An arginine on a helix of the target marks this site, with two acidic residues nearby and a patch of leucine, valine and alanine alongside. The target is an ANTAR domain-containing protein from Saccharopolyspora, possibly just one domain of it, and the binder is a nanobody of 124 residues. Every structure and outcome here is a computed prediction, untested by experiment.

Target sequence: MSPSSHHGIVGQVQAAVDTALVKVLTVDAAAMPRVRSQVQHALGLLVQIDGDQAIIVHDAADVIRAADEHLNAGRWQEARCALVTARGRLARPGARYTGTTSPTDNPTPE

Starting nanobody: QVQLVESGGGLVQPGGSLRLSCAASGFTLAYYNMGWFRQDPGKEREFVAALPWLGRSTAYADSVKGRFTISRDNAKNTLYLQMNNPKPEDTAVYYCARDDRSRPRFRAENIDYWGQGTQVTVSS

A model of the two together, with the target as the first chain:
Amino acid sequence: MSPSSHHGIVGQVQAAVDTALVKVLTVDAAAMPRVRSQVQHALGLLVQIDGDQAIIVHDAADVIRAADEHLNAGRWQEARCALVTARGRLARPGARYTGTTSPTDNPTPE
Amino acid sequence: QVQLVESGGGLVQPGGSLRLSCAASGFTLAYYNMGWFRQDPGKEREFVAALPWLGRSTAYADSVKGRFTISRDNAKNTLYLQMNNPKPEDTAVYYCARDDRSRPRFRAENIDYWGQGTQVTVSS
Repeated sequence: MSPSSHHGIVGQVQAAVDTALVKVLTVDAAAMPRVRSQVQHALGLLVQIDGDQAIIVHDAADVIRAADEHLNAGRWQEARCALVTARGRLARPGARYTGTTSPTDNPTPE
Repeated sequence: QVQLVESGGGLVQPGGSLRLSCAASGFTLAYYNMGWFRQDPGKEREFVAALPWLGRSTAYADSVKGRFTISRDNAKNTLYLQMNNPKPEDTAVYYCARDDRSRPRFRAENIDYWGQGTQVTVSS
């Protein structure tokens, strides 16, 4: 469970990853195109990220991209593992990340 | 299967312009760090320009800054190099390149896929 807001692009990426995971956990392999569509939506949002937000999401971005590659290759279990890892990297605790230049707290809860 | 196919090379006059294209297949170009390198016969491949997929900061070799522009068209899955005001020293084979890492270095040894190359000749 994540109490964080998802109004920003990072939050939208979190929501897309969460949606893909729910679909992976609740449907069979025949629903893979829908899972991949959510992963590709997350990747599309990542491409729009700029500045300090890009630094925050780099490690998650790698595994989200790997999930898409696994889904394309029919590697269902590897895709699931990658999505779990991505969720974990996106949900890192704390209001601040190393490398941010803003002195003002972002709205991320602590 | 990952493929990179360059086109648009040829003969160009100094002070003219030329646009190189790199059509990508087998992957979504927008999700990878992409770049252009060039090579004279008998020499190592030289970095020209880079387009990271995250953060959108472009990078250029000092020798081409202000003259060349890297860009992409996500709908066409294609990378471009716009070459304005080319000089005779820009004569080379130009290669499209994919860097597999999220935090790119754009060194030749870090490239996982290369195109076949396209010749650009700038007349003297």

Numbering runs sequentially along each chain, without an antibody scheme. At the start, the binder's Tyr31 in CDR1 lies against target Leu43, Val47 and Arg65, with a backbone hydrogen bond to the arginine. In CDR2, Trp53 covers target Leu43, Leu46, Val47 and Ala61, while CDR3 reaches target His58, Asp62 and Arg65. Substitutions are always in the binder, and each variant is made from the running best and compared with it.

The first variant changes tyrosine 32 to glutamine and tryptophan 53 to arginine, and is predicted to weaken binding greatly. Tyr32 had rested on target Arg65 and hydrogen-bonded to Glu69, and Trp53 had covered the hydrophobic patch. The variant cannot be placed reliably. A charge among leucines is a plausible cause, although the substitutions are not separated.

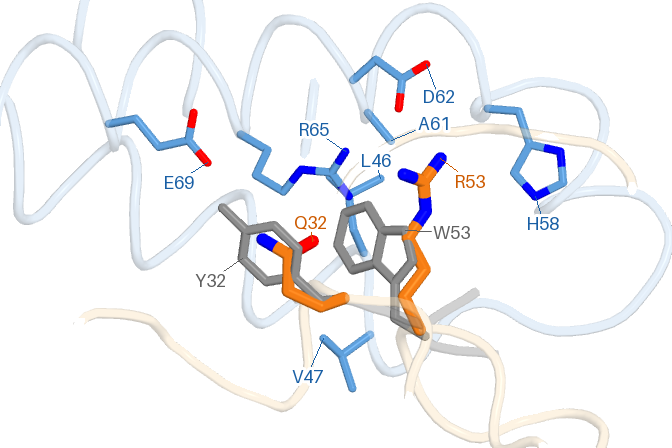
Tyrosine 32 to glutamine and tryptophan 53 to arginine, laid onto the earlier pose near target Leu46, Val47, Arg65 and Glu69, with old side chains gray, new ones orange and target residues blue. Here and below, any dashes link polar atoms that lie close in one sampled model; the text goes by what most predictions agree on, which may be fewer bonds.

With glycine 55 to tyrosine and arginine 56 to tyrosine, both in CDR2, the modelled interface deteriorates. Gly55 had grazed target Ile49, Asp50 and Ala54, and Arg56 had hydrogen-bonded to the backbone of target Val47. The new pose is uncertain, perhaps because the rings crowd a close approach.

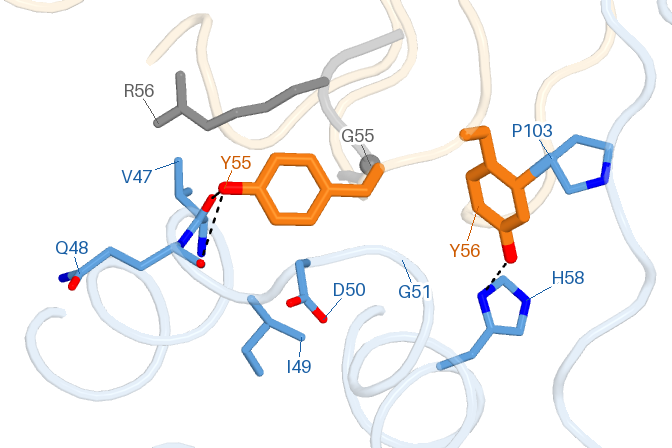
Glycine 55 and arginine 56 to tyrosine, near target Val47, Ile49 and Asp50.

Tyrosine 32 to leucine with proline 52 to phenylalanine is expected to give a stronger binder, and becomes the running best. Leu32 stays against target Arg65 but loses the bond to Glu69. Phe52 meets target Pro109, where the old proline had no lasting contact. The pose also shifts, bringing binder Ala59 onto target Pro107 and binder Lys65 into a salt bridge with target Glu110, so the gain cannot be assigned to either substitution.

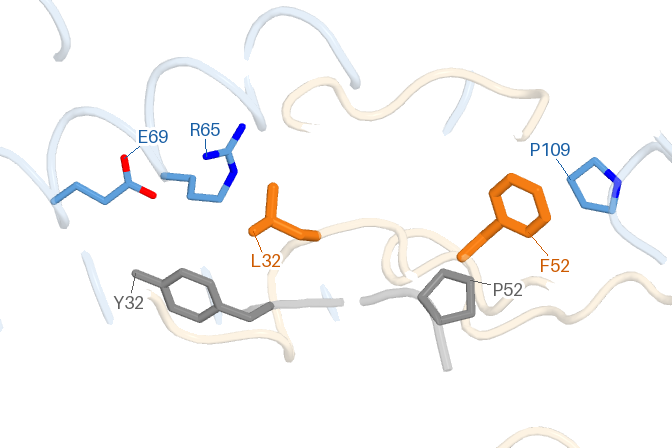
Tyrosine 32 to leucine and proline 52 to phenylalanine, with target Arg65, Glu69 and Pro109.

Next come leucine 54 to methionine and, in CDR3, arginine 107 to phenylalanine. The modelled interface improves, and both are carried forward. Met54 touches the same target residues as the leucine: Leu46, Ile49, Ala54, His58 and Ala61. Phe107 only brushes target Asp105, whereas the arginine lay against Asn106. Binder Gly55 gains a backbone-to-backbone hydrogen bond with target Val47. Flexible methionine may let CDR2 settle closer, though its effect is not isolated.

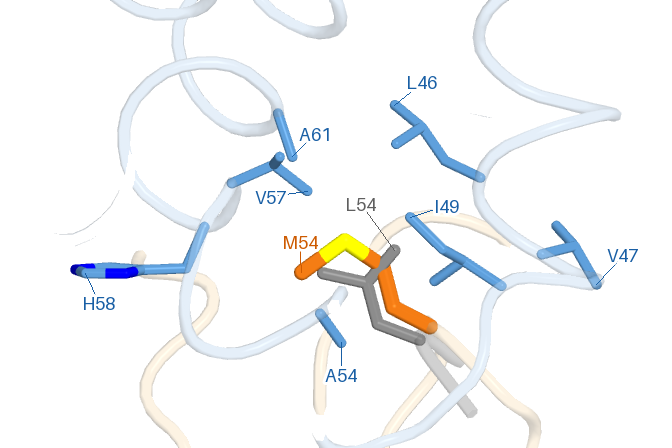
Leucine 54 to methionine among target Leu46, Ile49, Ala54, His58 and Ala61.

Changing tyrosine 31 to alanine and phenylalanine 52 to asparagine is predicted to weaken binding sharply, and leaves no dependable pose. Alanine cannot span target Leu43, Val47 and Arg65 as the tyrosine ring does. Phe52 no longer has a lasting target contact in the running best, but its loss could still matter to the shape of CDR2.

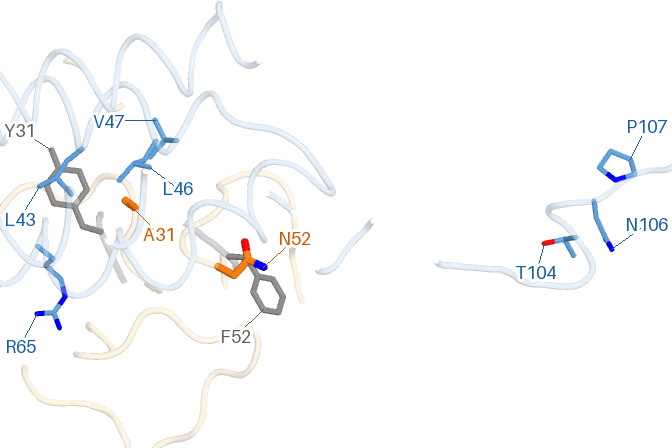
Tyrosine 31 to alanine and phenylalanine 52 to asparagine, near target Leu43, Val47, Arg65 and Asn106.

Arginine 101 to tyrosine, alone, is expected to make a much weaker binder. In the running best this CDR3 arginine forms a salt bridge with target Asp62. A neutral ring cannot supply that pairing and the docking becomes uncertain, which suggests that the positive charge helps anchor the loop.

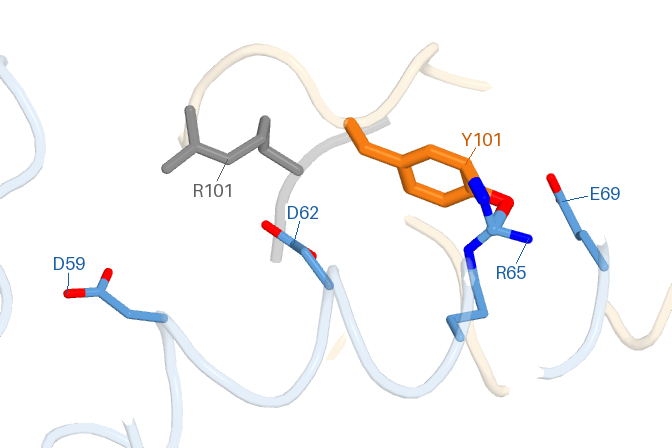
Arginine 101 to tyrosine, near target Asp59, Asp62 and Arg65.

After tyrosine 31 to histidine and phenylalanine 106 to leucine, the modelled interface deteriorates severely, with no trustworthy placement. Histidine is smaller and more polar than tyrosine, and may cover target Leu43 and Val47 poorly. Binder Phe106, in CDR3, had no persistent target contact, though an indirect effect is possible.

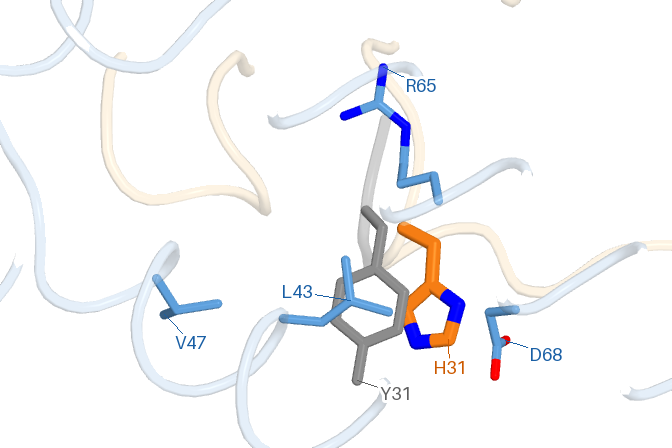
Tyrosine 31 to histidine, beside target Leu43, Val47 and Arg65.

Arginine 56 to lysine with phenylalanine 107 to tyrosine leaves predicted binding about the same, and neither is kept. Lysine lies against target Val47 as the arginine now does, presumably through its aliphatic stem. At 107, a glancing touch on target Asp105 gives way to equally light ones on Asn106 and Thr108.

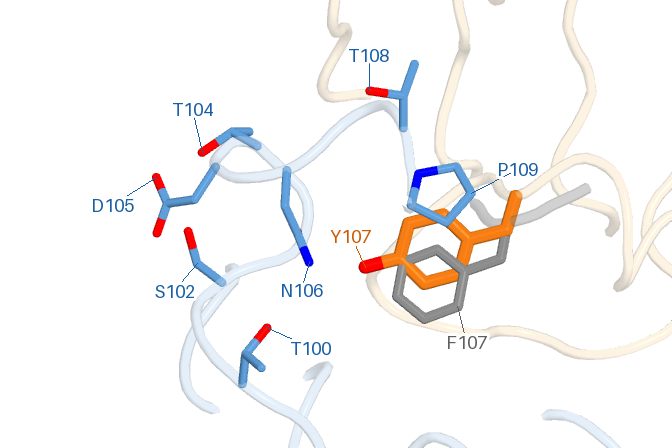
Phenylalanine 107 to tyrosine, near target Asp105, Asn106 and Thr108.

For phenylalanine 106 to isoleucine and phenylalanine 107 to valine, the modelled interface is essentially unchanged, so the running best stands. Position 106 still has no regular partner, and Val107 settles against target Asp105. Neither position seems to require an aromatic ring.

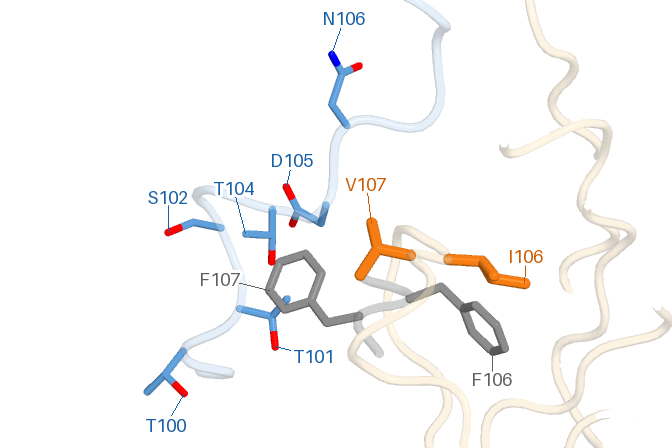
Phenylalanine 106 to isoleucine and phenylalanine 107 to valine, near target Thr104, Asp105 and Asn106.

Turning both phenylalanine 52 and phenylalanine 106 to serine is predicted to weaken binding drastically, and the pose becomes unreliable. Neither ring held a steady target contact, so the interface offers no direct explanation. Hydrophobic bulk at one or both positions may support the binder's own loops.

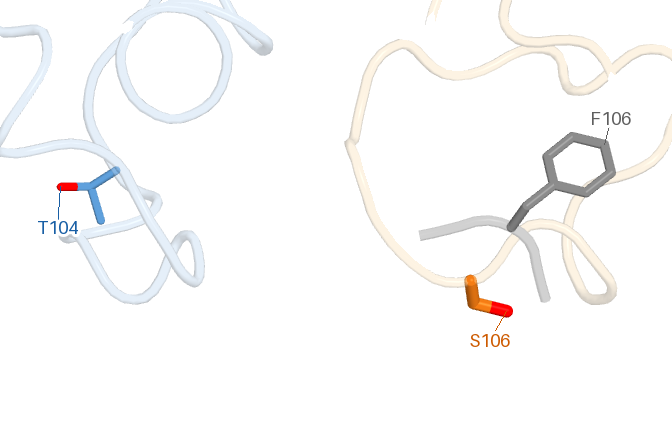
Phenylalanine 106 to serine, near target Thr104.

Arginine 105 to lysine, in CDR3, is expected to bind about as well, and is not adopted. The arginine lay against target Tyr97 and formed a salt bridge with target Asp105, while lysine merely skims Asn106. These contacts with the target's C-terminal tail appear to contribute little.

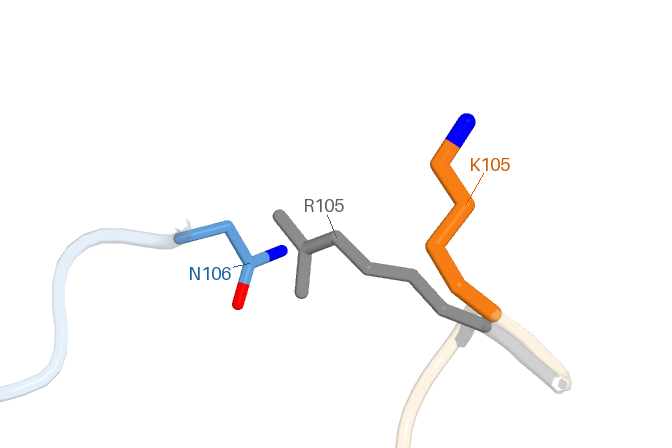
Arginine 105 to lysine near target Asn106, with the old binder laid onto the new pose.

With proline 104 to glycine and phenylalanine 107 to isoleucine, the design is expected to be a weaker binder. Pro104 had sat against target Ile55 and Tyr97, but glycine only grazes Asp105, and Ile107 makes no lasting contact. Binder Arg103 gains contact with target His58 and a salt bridge to Asp59, without making up the difference. Since valine was tolerated at 107, the proline's packing and rigidity are the likelier loss.

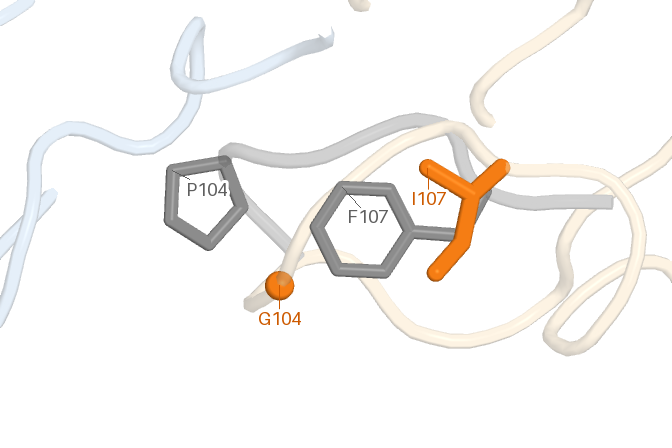
Proline 104 to glycine and phenylalanine 107 to isoleucine, with the old binder laid onto the new pose and no target residue close enough to draw.

Phenylalanine 52 to tyrosine makes no appreciable difference to predicted binding and is set aside. The new residue adds just a faint contact with target Pro103, consistent with a ring that serves mainly to shape CDR2.

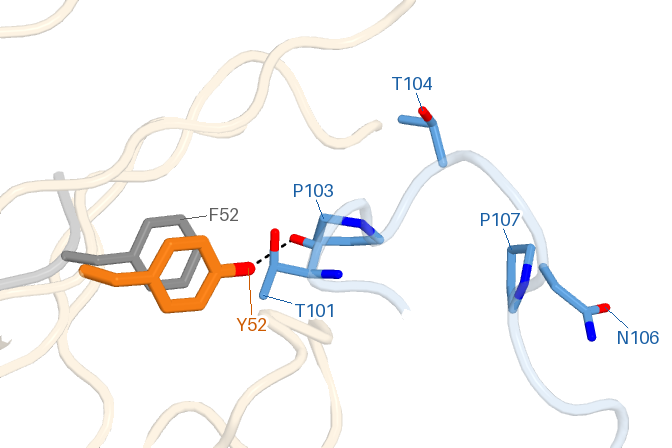
Phenylalanine 52 to tyrosine, near target Pro103, Thr104 and Asn106.

When tyrosine 31 goes to glycine and phenylalanine 106 to asparagine, the modelled interface deteriorates badly and cannot be located with confidence. Glycine removes the whole ring from target Leu43, Val47 and Arg65, while asparagine makes a hydrophobic position polar. Tyr31 again looks important, but it has only been replaced alongside another residue.

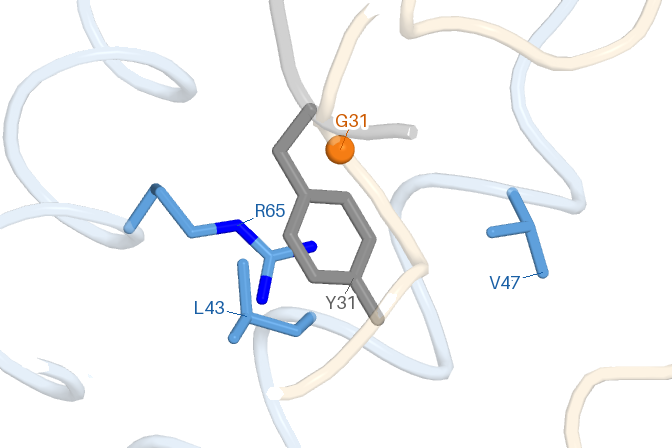
Tyrosine 31 to glycine, beside target Leu43, Val47 and Arg65.

Serine 102 to tyrosine with arginine 105 to glutamine leaves the modelled interface roughly level, and the running best is retained. Ser102, in CDR3, had hydrogen-bonded to target Asp62 and Arg65. Tyrosine keeps only the backbone bond to Asp62, but lays its ring against target Ala54 and His58. Gln105 gives up the salt bridge for light contacts with the tail, and binder Tyr31 loses its backbone bond to Arg65. The new packing may offset the lost polar contacts.

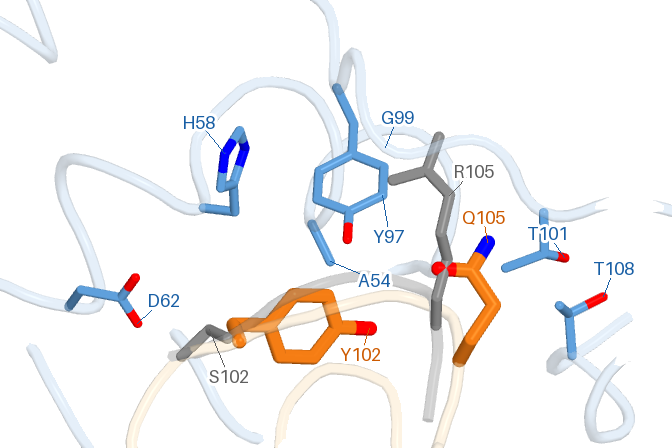
Serine 102 to tyrosine and arginine 105 to glutamine, with target Ala54, His58, Asp62 and Tyr97.

Serine 57 to alanine, in CDR2, is predicted to weaken binding. Neither residue touches the target consistently, so the contacts do not account for this. The hydroxyl may help organize the loop.

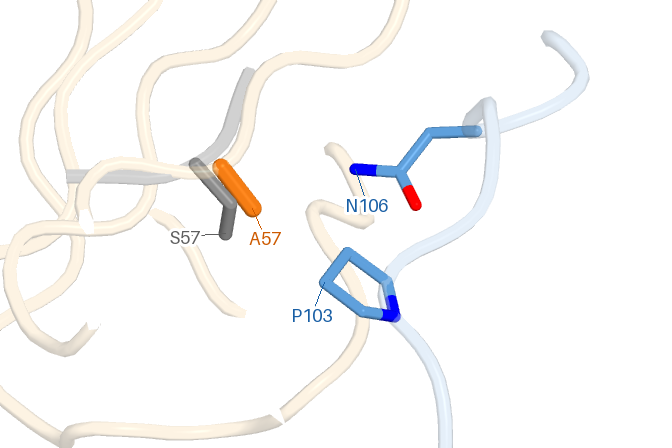
Serine 57 to alanine, near target Pro103 and Asn106.

Leucine 32 to arginine is predicted to strengthen binding, and this variant becomes the running best. Arg32 still lies along target Arg65 and adds a salt bridge to Glu69, which leucine could not make. Binder Arg103 also comes to rest on target His58. Arg32 and Arg65 put like charges close together, but pairing with the glutamate apparently outweighs the repulsion.

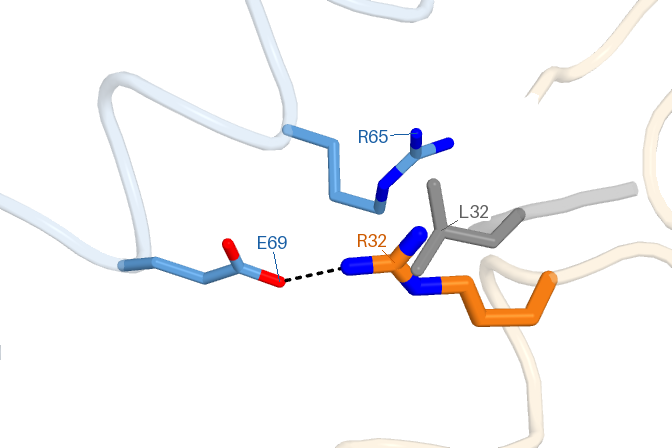
Leucine 32 to arginine, with target Arg65 and Glu69.

Serine 102 to asparagine is expected to yield a far weaker binder. Asparagine keeps a hydrogen bond to target Asp62, but loses the backbone bond to that residue and the bond to Arg65. Binder Tyr31 loses its backbone bond to Arg65, and Arg103 leaves target His58. Size alone is an unlikely reason, since tyrosine was accommodated in an earlier pair. Asparagine may disturb the network without offering any packing in return.

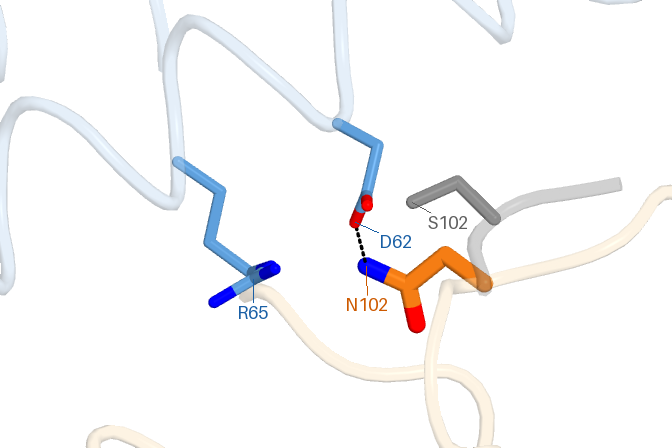
Serine 102 to asparagine beside target Asp62 and Arg65, with the old binder laid onto the new pose.

Tryptophan 53 to asparagine with arginine 101 to asparagine is predicted to weaken binding heavily, leaving no credible pose. The pair removes both the ring over the target's hydrophobic patch and the charge opposite Asp62. Replacing Arg101 was already costly by itself, so the tryptophan's share is unknown.

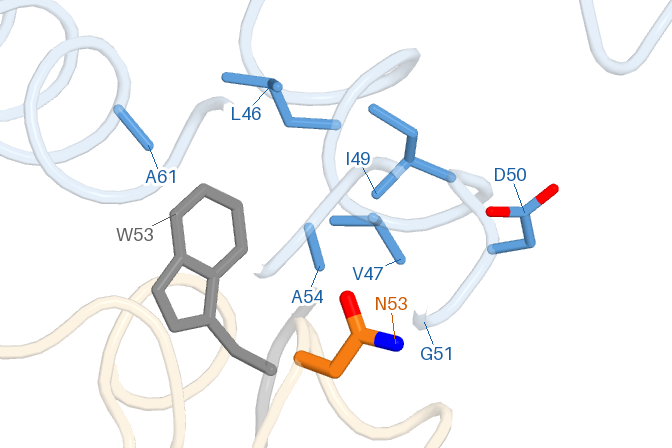
Tryptophan 53 to asparagine, laid onto the earlier pose near target Leu46, Val47 and Ala61.

The best design overall carries tyrosine 32 to arginine, proline 52 to phenylalanine, leucine 54 to methionine and arginine 107 to phenylalanine. It is expected to be a much stronger binder than the start, and its interface is modelled with confidence.

Final nanobody: QVQLVESGGGLVQPGGSLRLSCAASGFTLAYRNMGWFRQDPGKEREFVAALFWMGRSTAYADSVKGRFTISRDNAKNTLYLQMNNPKPEDTAVYYCARDDRSRPRFFAENIDYWGQGTQVTVSS

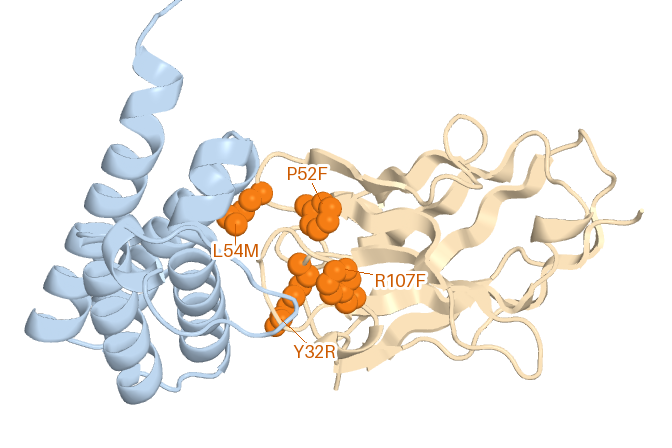
The whole final complex, with the target pale blue, the binder pale orange and side chains that differ from the start as orange spheres.

The predictions favor a binder that covers the target's hydrophobic patch and pairs with the acids beside it. For the patch around Leu43, Leu46, Val47 and Ala61, that means large aromatics at binder 31 and 53, methionine or a similar hydrophobic residue at 54, and glycine at 55, whose backbone bonds to target Val47 and Ile49. On the polar side they favor arginine at 32 for Glu69, arginine at 101 for Asp62, and serine at 102 linking Asp62 and Arg65. Binder Arg103 and Pro104 complete the surface against target His58 and Ile55.

Binder positions 105 and 107, facing the target's tail, appear permissive. The models argue against removing the charge at 101, or placing asparagine at 102 or alanine at 57. On the less direct evidence of paired substitutions, they also disfavor small or polar residues at 31 and 53, rings at 55 and 56 together, glycine at 104, and the loss of hydrophobic bulk at 52 and 106.